Mutating a minibinder against a Panacea domain protein

The target is an antitoxin SocA-like Panacea domain-containing protein from Gammaproteobacteria.

Target sequence: MVTALDVAKVLVNYQNQEDSDLSNLKLQKLVWYCLGFCGALTGKKLFDDEIKAWEHGPVVPTLYHELKKFGRNPVELDVNPDLEEKFEKEQLEVIYEVAEVFGKYSAWKLRNMTHEEAPWLNHESTAGTIPFNEIVEYFKTRLN

Starting binder sequence: MTEAEAIIEALARFIRFLIEERQDGGDPAPVLNRMRARLPSYDPEFAALLRRAAELVEEEARQ

Predicted structure:
């Protein structure tokens, strides 16, 4: 099973490094959409890392702390040649399309989108863990 | 429904969502062209499922 950091590495590798705007905040939102659409498509968890309903949208705390050293700057990650071999092809297809479609939005646009989505809304008052079953059910409705 | 048909239908739903989520009026071509460009990099079995899903969505768009 891949980690949230592995997903972040695929996203960073996909984007053009010279024009990168993949900050910690933006990566958290893209990783969120990867988890949600993979769950809706396959019924399987993309990664086991917990997601919490923090002030600026869903966040994977383990990933947040790993990327904290970059502050608000674009994230730089070492990507080894075997990274994508860890993924199923359905998972990679989702990640690539999330990068293409959602990656065109700013971090703040993505953050605002998550603030209108039930999984965040249902847990924001406690900054609580967002259960995977709620994530899958919500994203399945987005695909109808 | 077979397992293959279920996967094709799930992929088609995802493709339809991507087309509608785009900011430029739901033109299917950019999504379909990217997916087709990736087909040679996938194993033949998954590539066939994705190709079939793309064909279904494309047929819908022409109607």
């Amino acid at each position: 099973m891949v980690t949230a950091l592995d997903v972040a590495k695929v996203l960073v590798n996909y984007q053009n490094q010279e024009d990168s705007d993949l900050s910690n905040l933006k990566l958290q939102k893209l990783v969120w959409y990867c988890l949600g659409f993979c769950g809706a498509l396959t019924g399987k968890k993309l990664f086991d890392d917990e997601i919490k309903a923090w002030e600026h949208g869903p966040v994977v705390p383990t990933l947040y702390h790993e990327l904290k050293k970059f502050g608000r700057n674009p994230v730089e990650l070492d990507v080894n040649p075997d990274l994508e071999e860890k993924f199923e092809k359905e998972q990679l297809e989702v990640i690539y399309e999330v990068a293409e479609v959602f990656g065109k939005y700013s971090a703040w646009k993505l953050r605002n989108m998550t603030h209108e989505e039930a999984p965040w809304l249902n847990h924001e008052s406690t900054a609580g863990t967002i259960p995977f079953n709620e994530i899958v059910e919500y994203f399945k409705t987005r695909l109808n | 429904m077979t397992e293959a048909e279920a996967i094709i239908e799930a992929l088609a739903r995802f493709i339809r969502f991507l087309i509608e989520e785009r900011q430029d009026g739901g033109d299917p071509a950019p999504v379909l062209n990217r997916m087709r460009a990736r087909l040679p990099s996938y194993d033949p079995e998954f590539a066939a499922l994705l190709r079939r899903a793309a064909e279904l969505v494309e047929e819908e768009a022409r109607q």

All structures and binding effects here are model predictions, and experiments might show something different.

The first mutant was A10V/L18N, both in binder helix 1. A10 grazed target L41, while L18 packed against target E97 and V101. The mutant was predicted to bind far worse than the starting design, which remained the parent sequence. No reliable pose emerged. Polar asparagine is probably a poor partner for V101, though valine may share the blame.

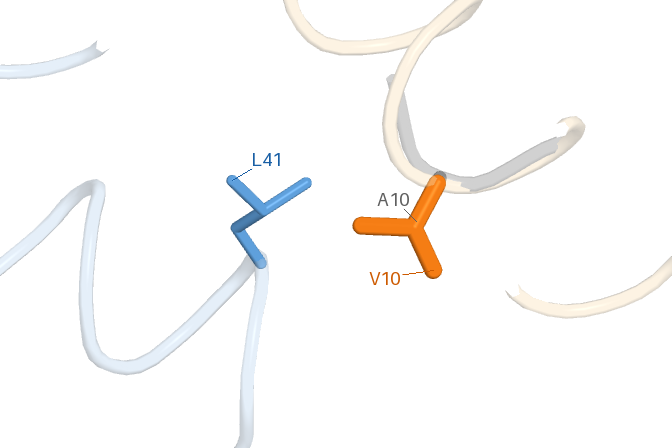
A10V overlaid on the parent pose near target L41, with the old side chain in gray, the new one in orange and the target in blue. These views use one predicted model apiece and draw its polar contacts as dashes; only those that persist from model to model count as bonds in the text.

R13V/M35Y changed a helix 1 arginine resting on target L143 and a helix 2 methionine lying against target E93 and E97. Predicted binding was greatly reduced, and the binder could not be placed with confidence. Both original side chains are long and flexible, so valine may have lacked the reach, or tyrosine the pliability.

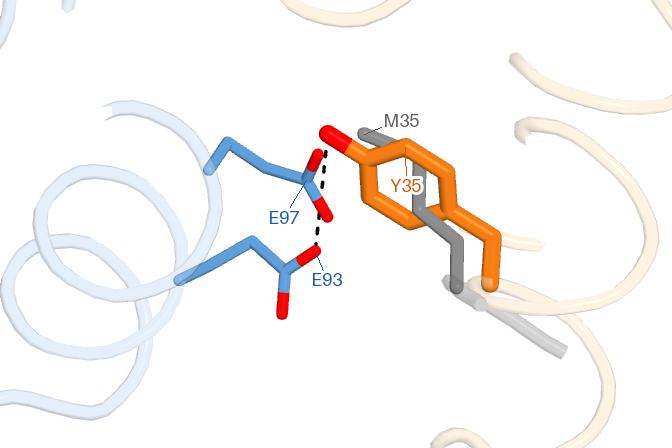
M35Y with target E93 and E97.

In F17D/V31R, the helix 1 phenylalanine had sat among target F37, F102, R142 and L143, and the helix 2 valine had brushed target E97. The pair was expected to hurt badly and gave no dependable structure. A likely cause is the cost of putting charged aspartate in a mostly hydrophobic pocket.

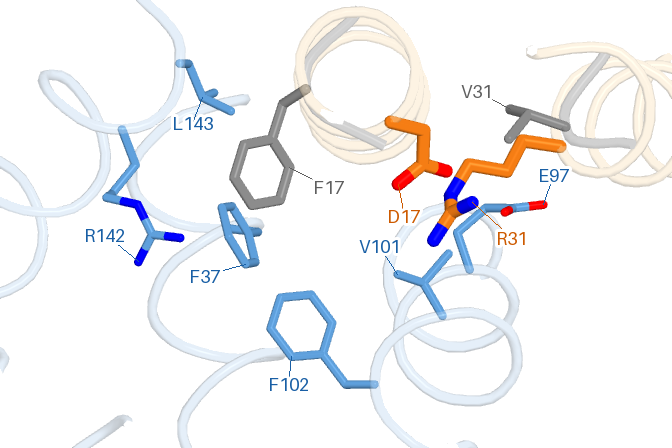
F17D/V31R overlaid on the parent pose, with target F37, E97, V101, F102, R142 and L143.

L11V/Q23V replaced a helix 1 leucine packed against target L41 and a loop glutamine that just reached target Y105. Predicted binding fell sharply, leaving the pose uncertain. Valine is shorter than leucine and less suited to a helix, which could have weakened the L41 contact.

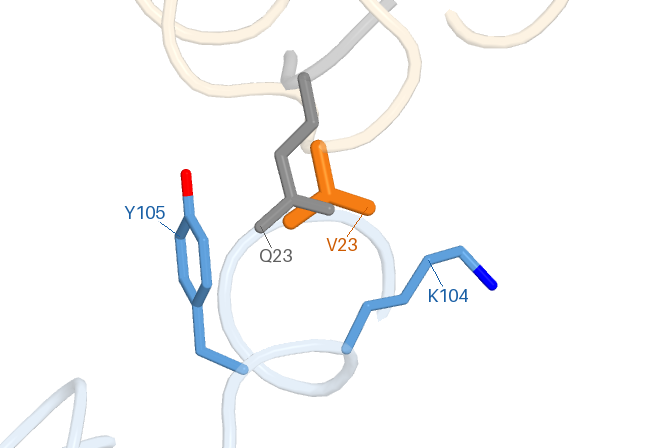
Q23V with target K104 and Y105.

E21A/F46Y altered helices 1 and 3. Binder E21 had packed against target V101 and F102, hydrogen-bonded to Y105 and formed a salt bridge with R142. Binder F46 had lain against target K89, E90 and E93. This mutant was predicted to bind much worse. Alanine kept only a backbone hydrogen bond to Y105, and tyrosine packed against E90 alone, so losses at either site could explain the result.

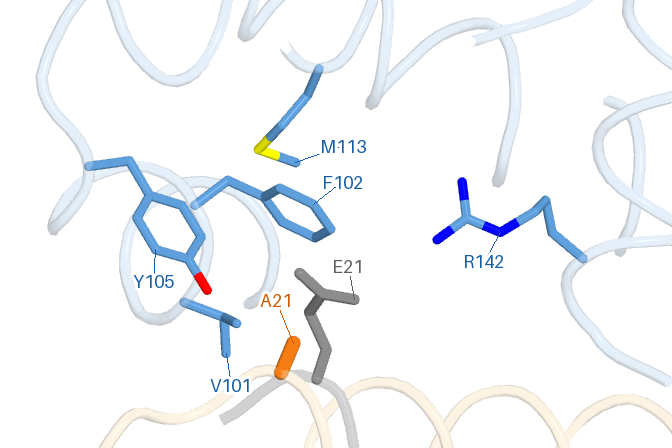
E21A with target V101, F102, Y105, M113 and R142.

L11F/F46M put a ring in place of the leucine touching target L41 and removed the ring beside target K89, E90 and E93. Predicted binding was strongly reduced, with no trustworthy pose. Phenylalanine may have crowded L41, or methionine may have failed to replace a broad, flat packing surface.

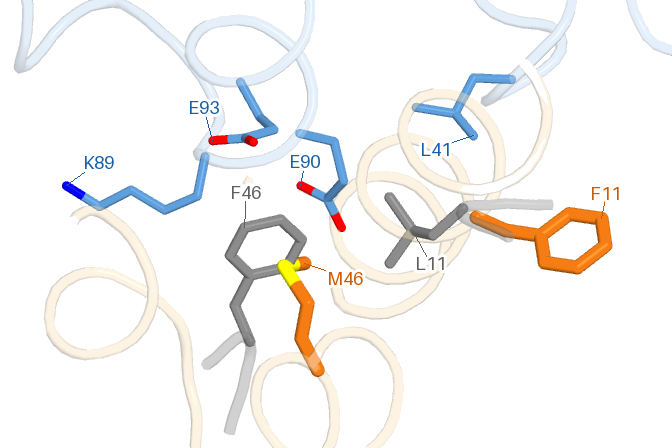
L11F/F46M overlaid on the parent pose, with target L41, K89, E90 and E93.

A10V/M35R enlarged the alanine near target L41 and replaced the methionine against target E93 and E97. These mutations were expected to hurt severely. Arginine might seem a natural partner for glutamates, but there was no reliable structure to show whether they paired. It may have been repelled by binder R34 and R38, or A10V may have been harmful in itself.

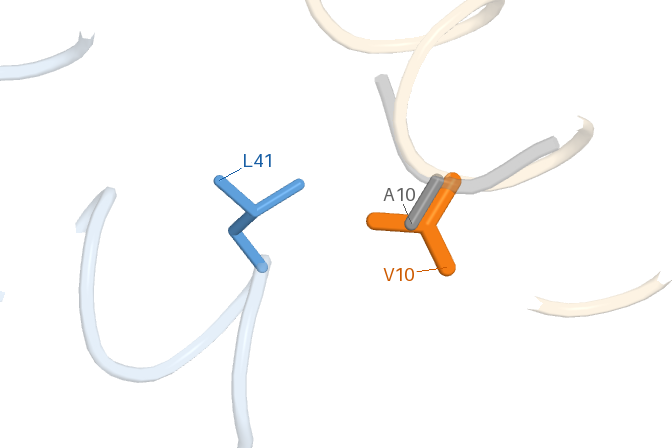
A10V overlaid on the parent pose, with target L41.

R34K/F46V changed the helix 2 arginine that formed salt bridges with target E97 and E100, along with the phenylalanine on target K89, E90 and E93. The mutant was predicted to bind far worse, and its placement was unresolved. Lysine keeps the charge but may span two carboxylates less well, while valine offers much less surface than a ring.

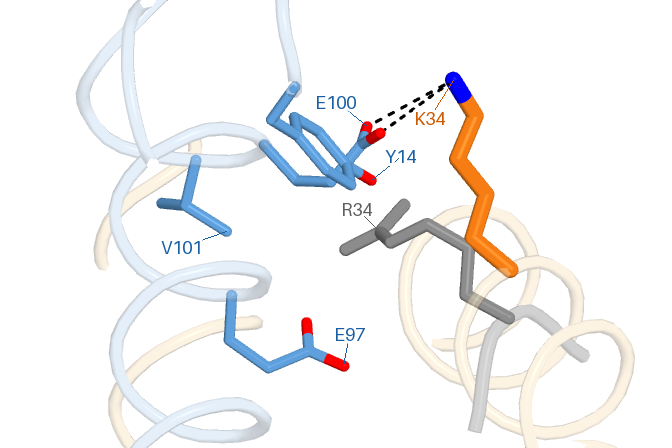
R34K with target Y14, E97, E100 and V101.

F17L/V31S exchanged the ring among target F37, F102, R142 and L143 for leucine, and the valine skimming target E97 for serine. Predicted binding dropped steeply. L17 lost F102 but kept the other pocket contacts, and S31 had no stable partner. Binder R22 also came close to target K104, so repulsion between positive charges may have contributed.

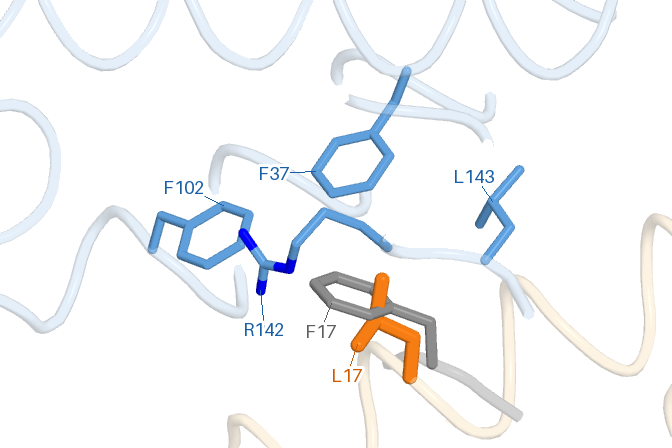
F17L with target F37, F102, R142 and L143.

R34E/F46D introduced acids in place of the arginine paired with target E97 and E100 and the phenylalanine against target K89, E90 and E93. Much worse binding was predicted, without a credible pose. Both new side chains would face glutamates, making charge repulsion a plausible cause.

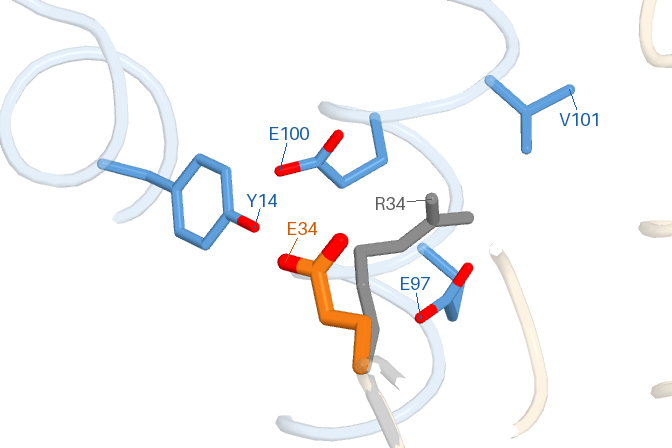
R34E overlaid on the parent pose, with target Y14, E97, E100 and V101.

V31N/R38S lay within helix 2, where V31 lightly touched target E97, and R38 formed salt bridges with target E93 and E97 while leaning on Y96. The pair was expected to hurt greatly, and no convincing complex was obtained. Serine, being short and neutral, probably could not stand in for the arginine.

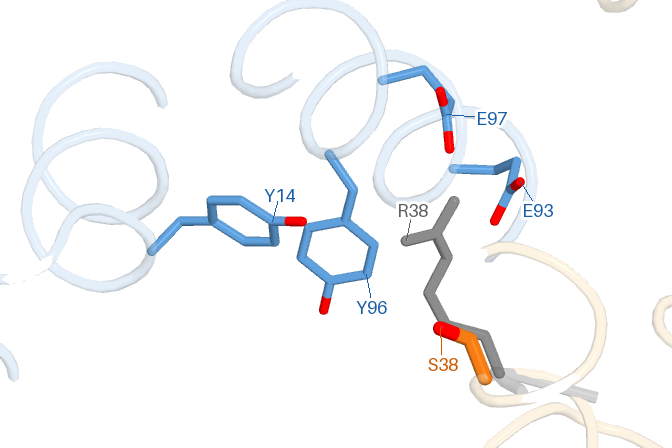
R38S overlaid on the parent pose, with target Y14, E93, Y96 and E97.

F17L/R22S replaced the phenylalanine among target F37, F102, R142 and L143, together with a loop arginine that had no lasting target contact. This mutant was predicted to bind far better and became the parent sequence. L17 kept all the pocket contacts, and S22 grazed target V101. Binder R38 gained a hydrogen bond to target Y14, while binder E21 stopped packing against V101. Because F17L also appeared in the much poorer F17L/V31S, the accompanying mutation evidently mattered. Removing R22 may have avoided repulsion from target K104, though neither mutation was tested alone.

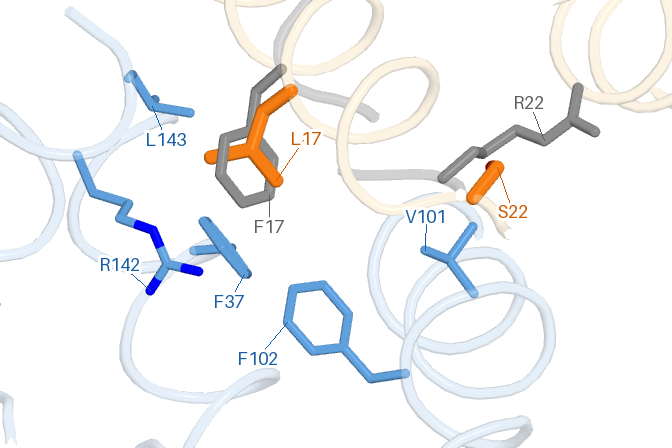
F17L/R22S with target F37, V101, F102, R142 and L143.

On this parent, R38N/L50T changed the arginine engaging target Y14, E93, Y96 and E97, and a helix 3 leucine packed against target E93. Predicted binding was heavily reduced. N38 only brushed E97, T50 made no steady contact, and binder M35 lost its packing against E97. The shorter side chains probably could not hold this acidic stretch of the target.

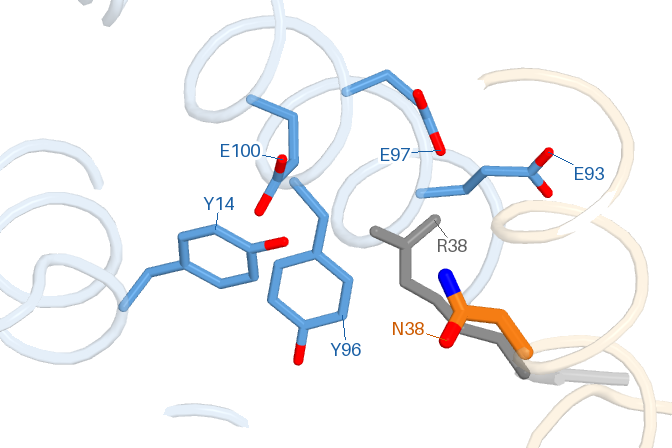
R38N with target Y14, E93, Y96, E97 and E100.

A6R/I7R placed arginines at two helix 1 positions that had no consistent contact with the target. Predicted binding was improved, and both mutations joined F17L/R22S in the parent sequence. R7 formed a salt bridge with target E90, whereas R6 found no partner. Binder L11 packed against target L41 again, as in the starting design, and binder R38 lost its hydrogen bond to target Y14. The new salt bridge is a likely contributor, although R6 could also have helped through longer-range attraction to the acidic surface.

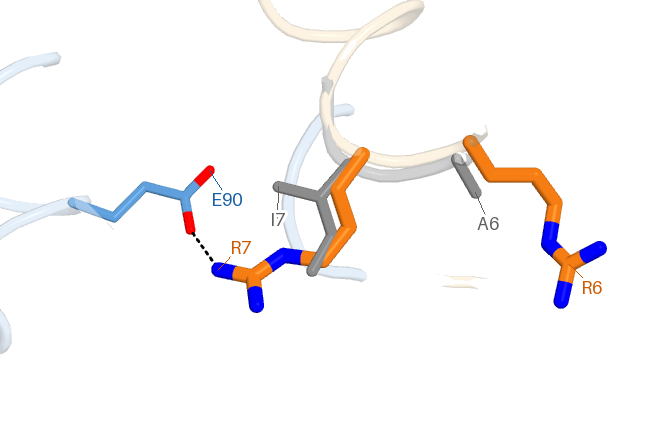
A6R/I7R with target E90.

L17H/M35I altered the leucine among target F37, F102, R142 and L143 and the methionine against target E93 and E97. Predicted binding was essentially unchanged, so the parent sequence was kept. H17 lost F102 but retained the other pocket contacts and hydrogen-bonded to R142. I35 only skimmed the two glutamates, while binder S22 now packed against target V101. These gains and losses may have roughly cancelled.

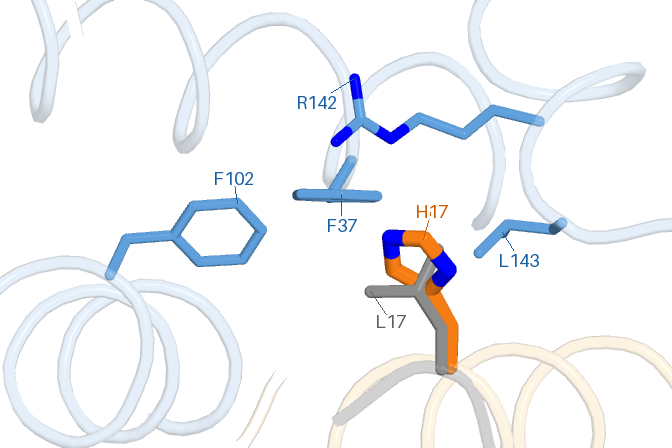
L17H with target F37, F102, R142 and L143.

S41E/L50N replaced a helix 2 serine in slight contact with target K89 and the leucine resting on target E93. The mutant was predicted to bind far worse and had no well-defined pose. Glutamate might attract K89, but target E90 and E93 lie nearby and could repel it. Asparagine may also have disturbed packing at the interface or within the binder.

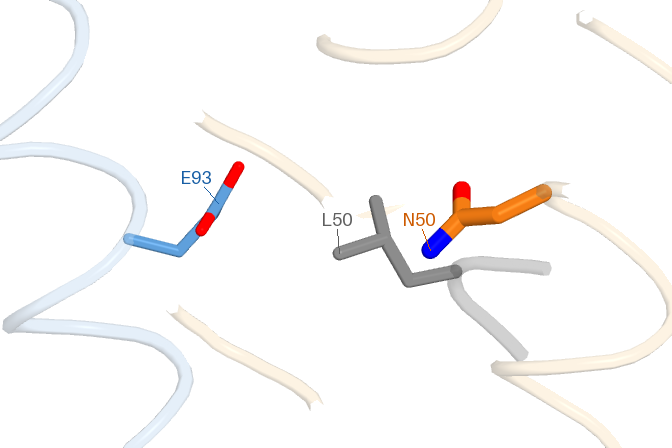
L50N overlaid on the parent pose, with target E93.

The best design overall carried A6R/I7R/F17L/R22S. It was predicted to bind far better than the starting design, with a confidently modelled interface.

Final binder sequence: MTEAERRIEALARFIRLLIEESQDGGDPAPVLNRMRARLPSYDPEFAALLRRAAELVEEEARQ

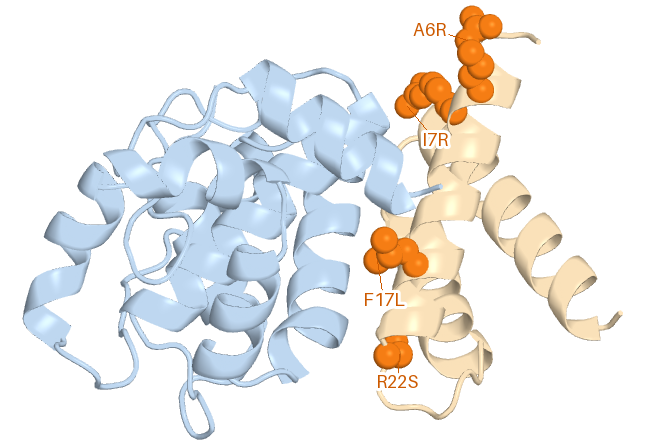
The final complex, with the target in pale blue, the binder in pale orange and the side chains of A6R/I7R/F17L/R22S as orange spheres.

Against this target, the predictions favor hydrophobic side chains at binder positions 11, 14, 17 and 18, covering target F37, L41, V94, V101, F102 and L143. Position 17 held leucine in the best design and accommodated phenylalanine or histidine in others. Nearby, binder R13 lay against target L143 and hydrogen-bonded to N144, and binder E21 supplied a carboxylate for target Y105 and R142. A small neutral residue appears preferable to arginine at position 22, near target K104.

Along the target's acidic helix, the predictions favor arginines at binder positions 7, 34 and 38, pairing with E90, E93, E97 and E100. Large packing side chains belong beside them, as with binder M35, Y42, F46 and L50, and extra positive charge was no guarantee of improvement. Since mutations came in pairs, individual effects remain inferences. The predictions nonetheless argue against acids facing the glutamates or the hydrophobic pocket, against asparagine in place of the packing leucines, and against shortening binder E21, R34, R38 or F46.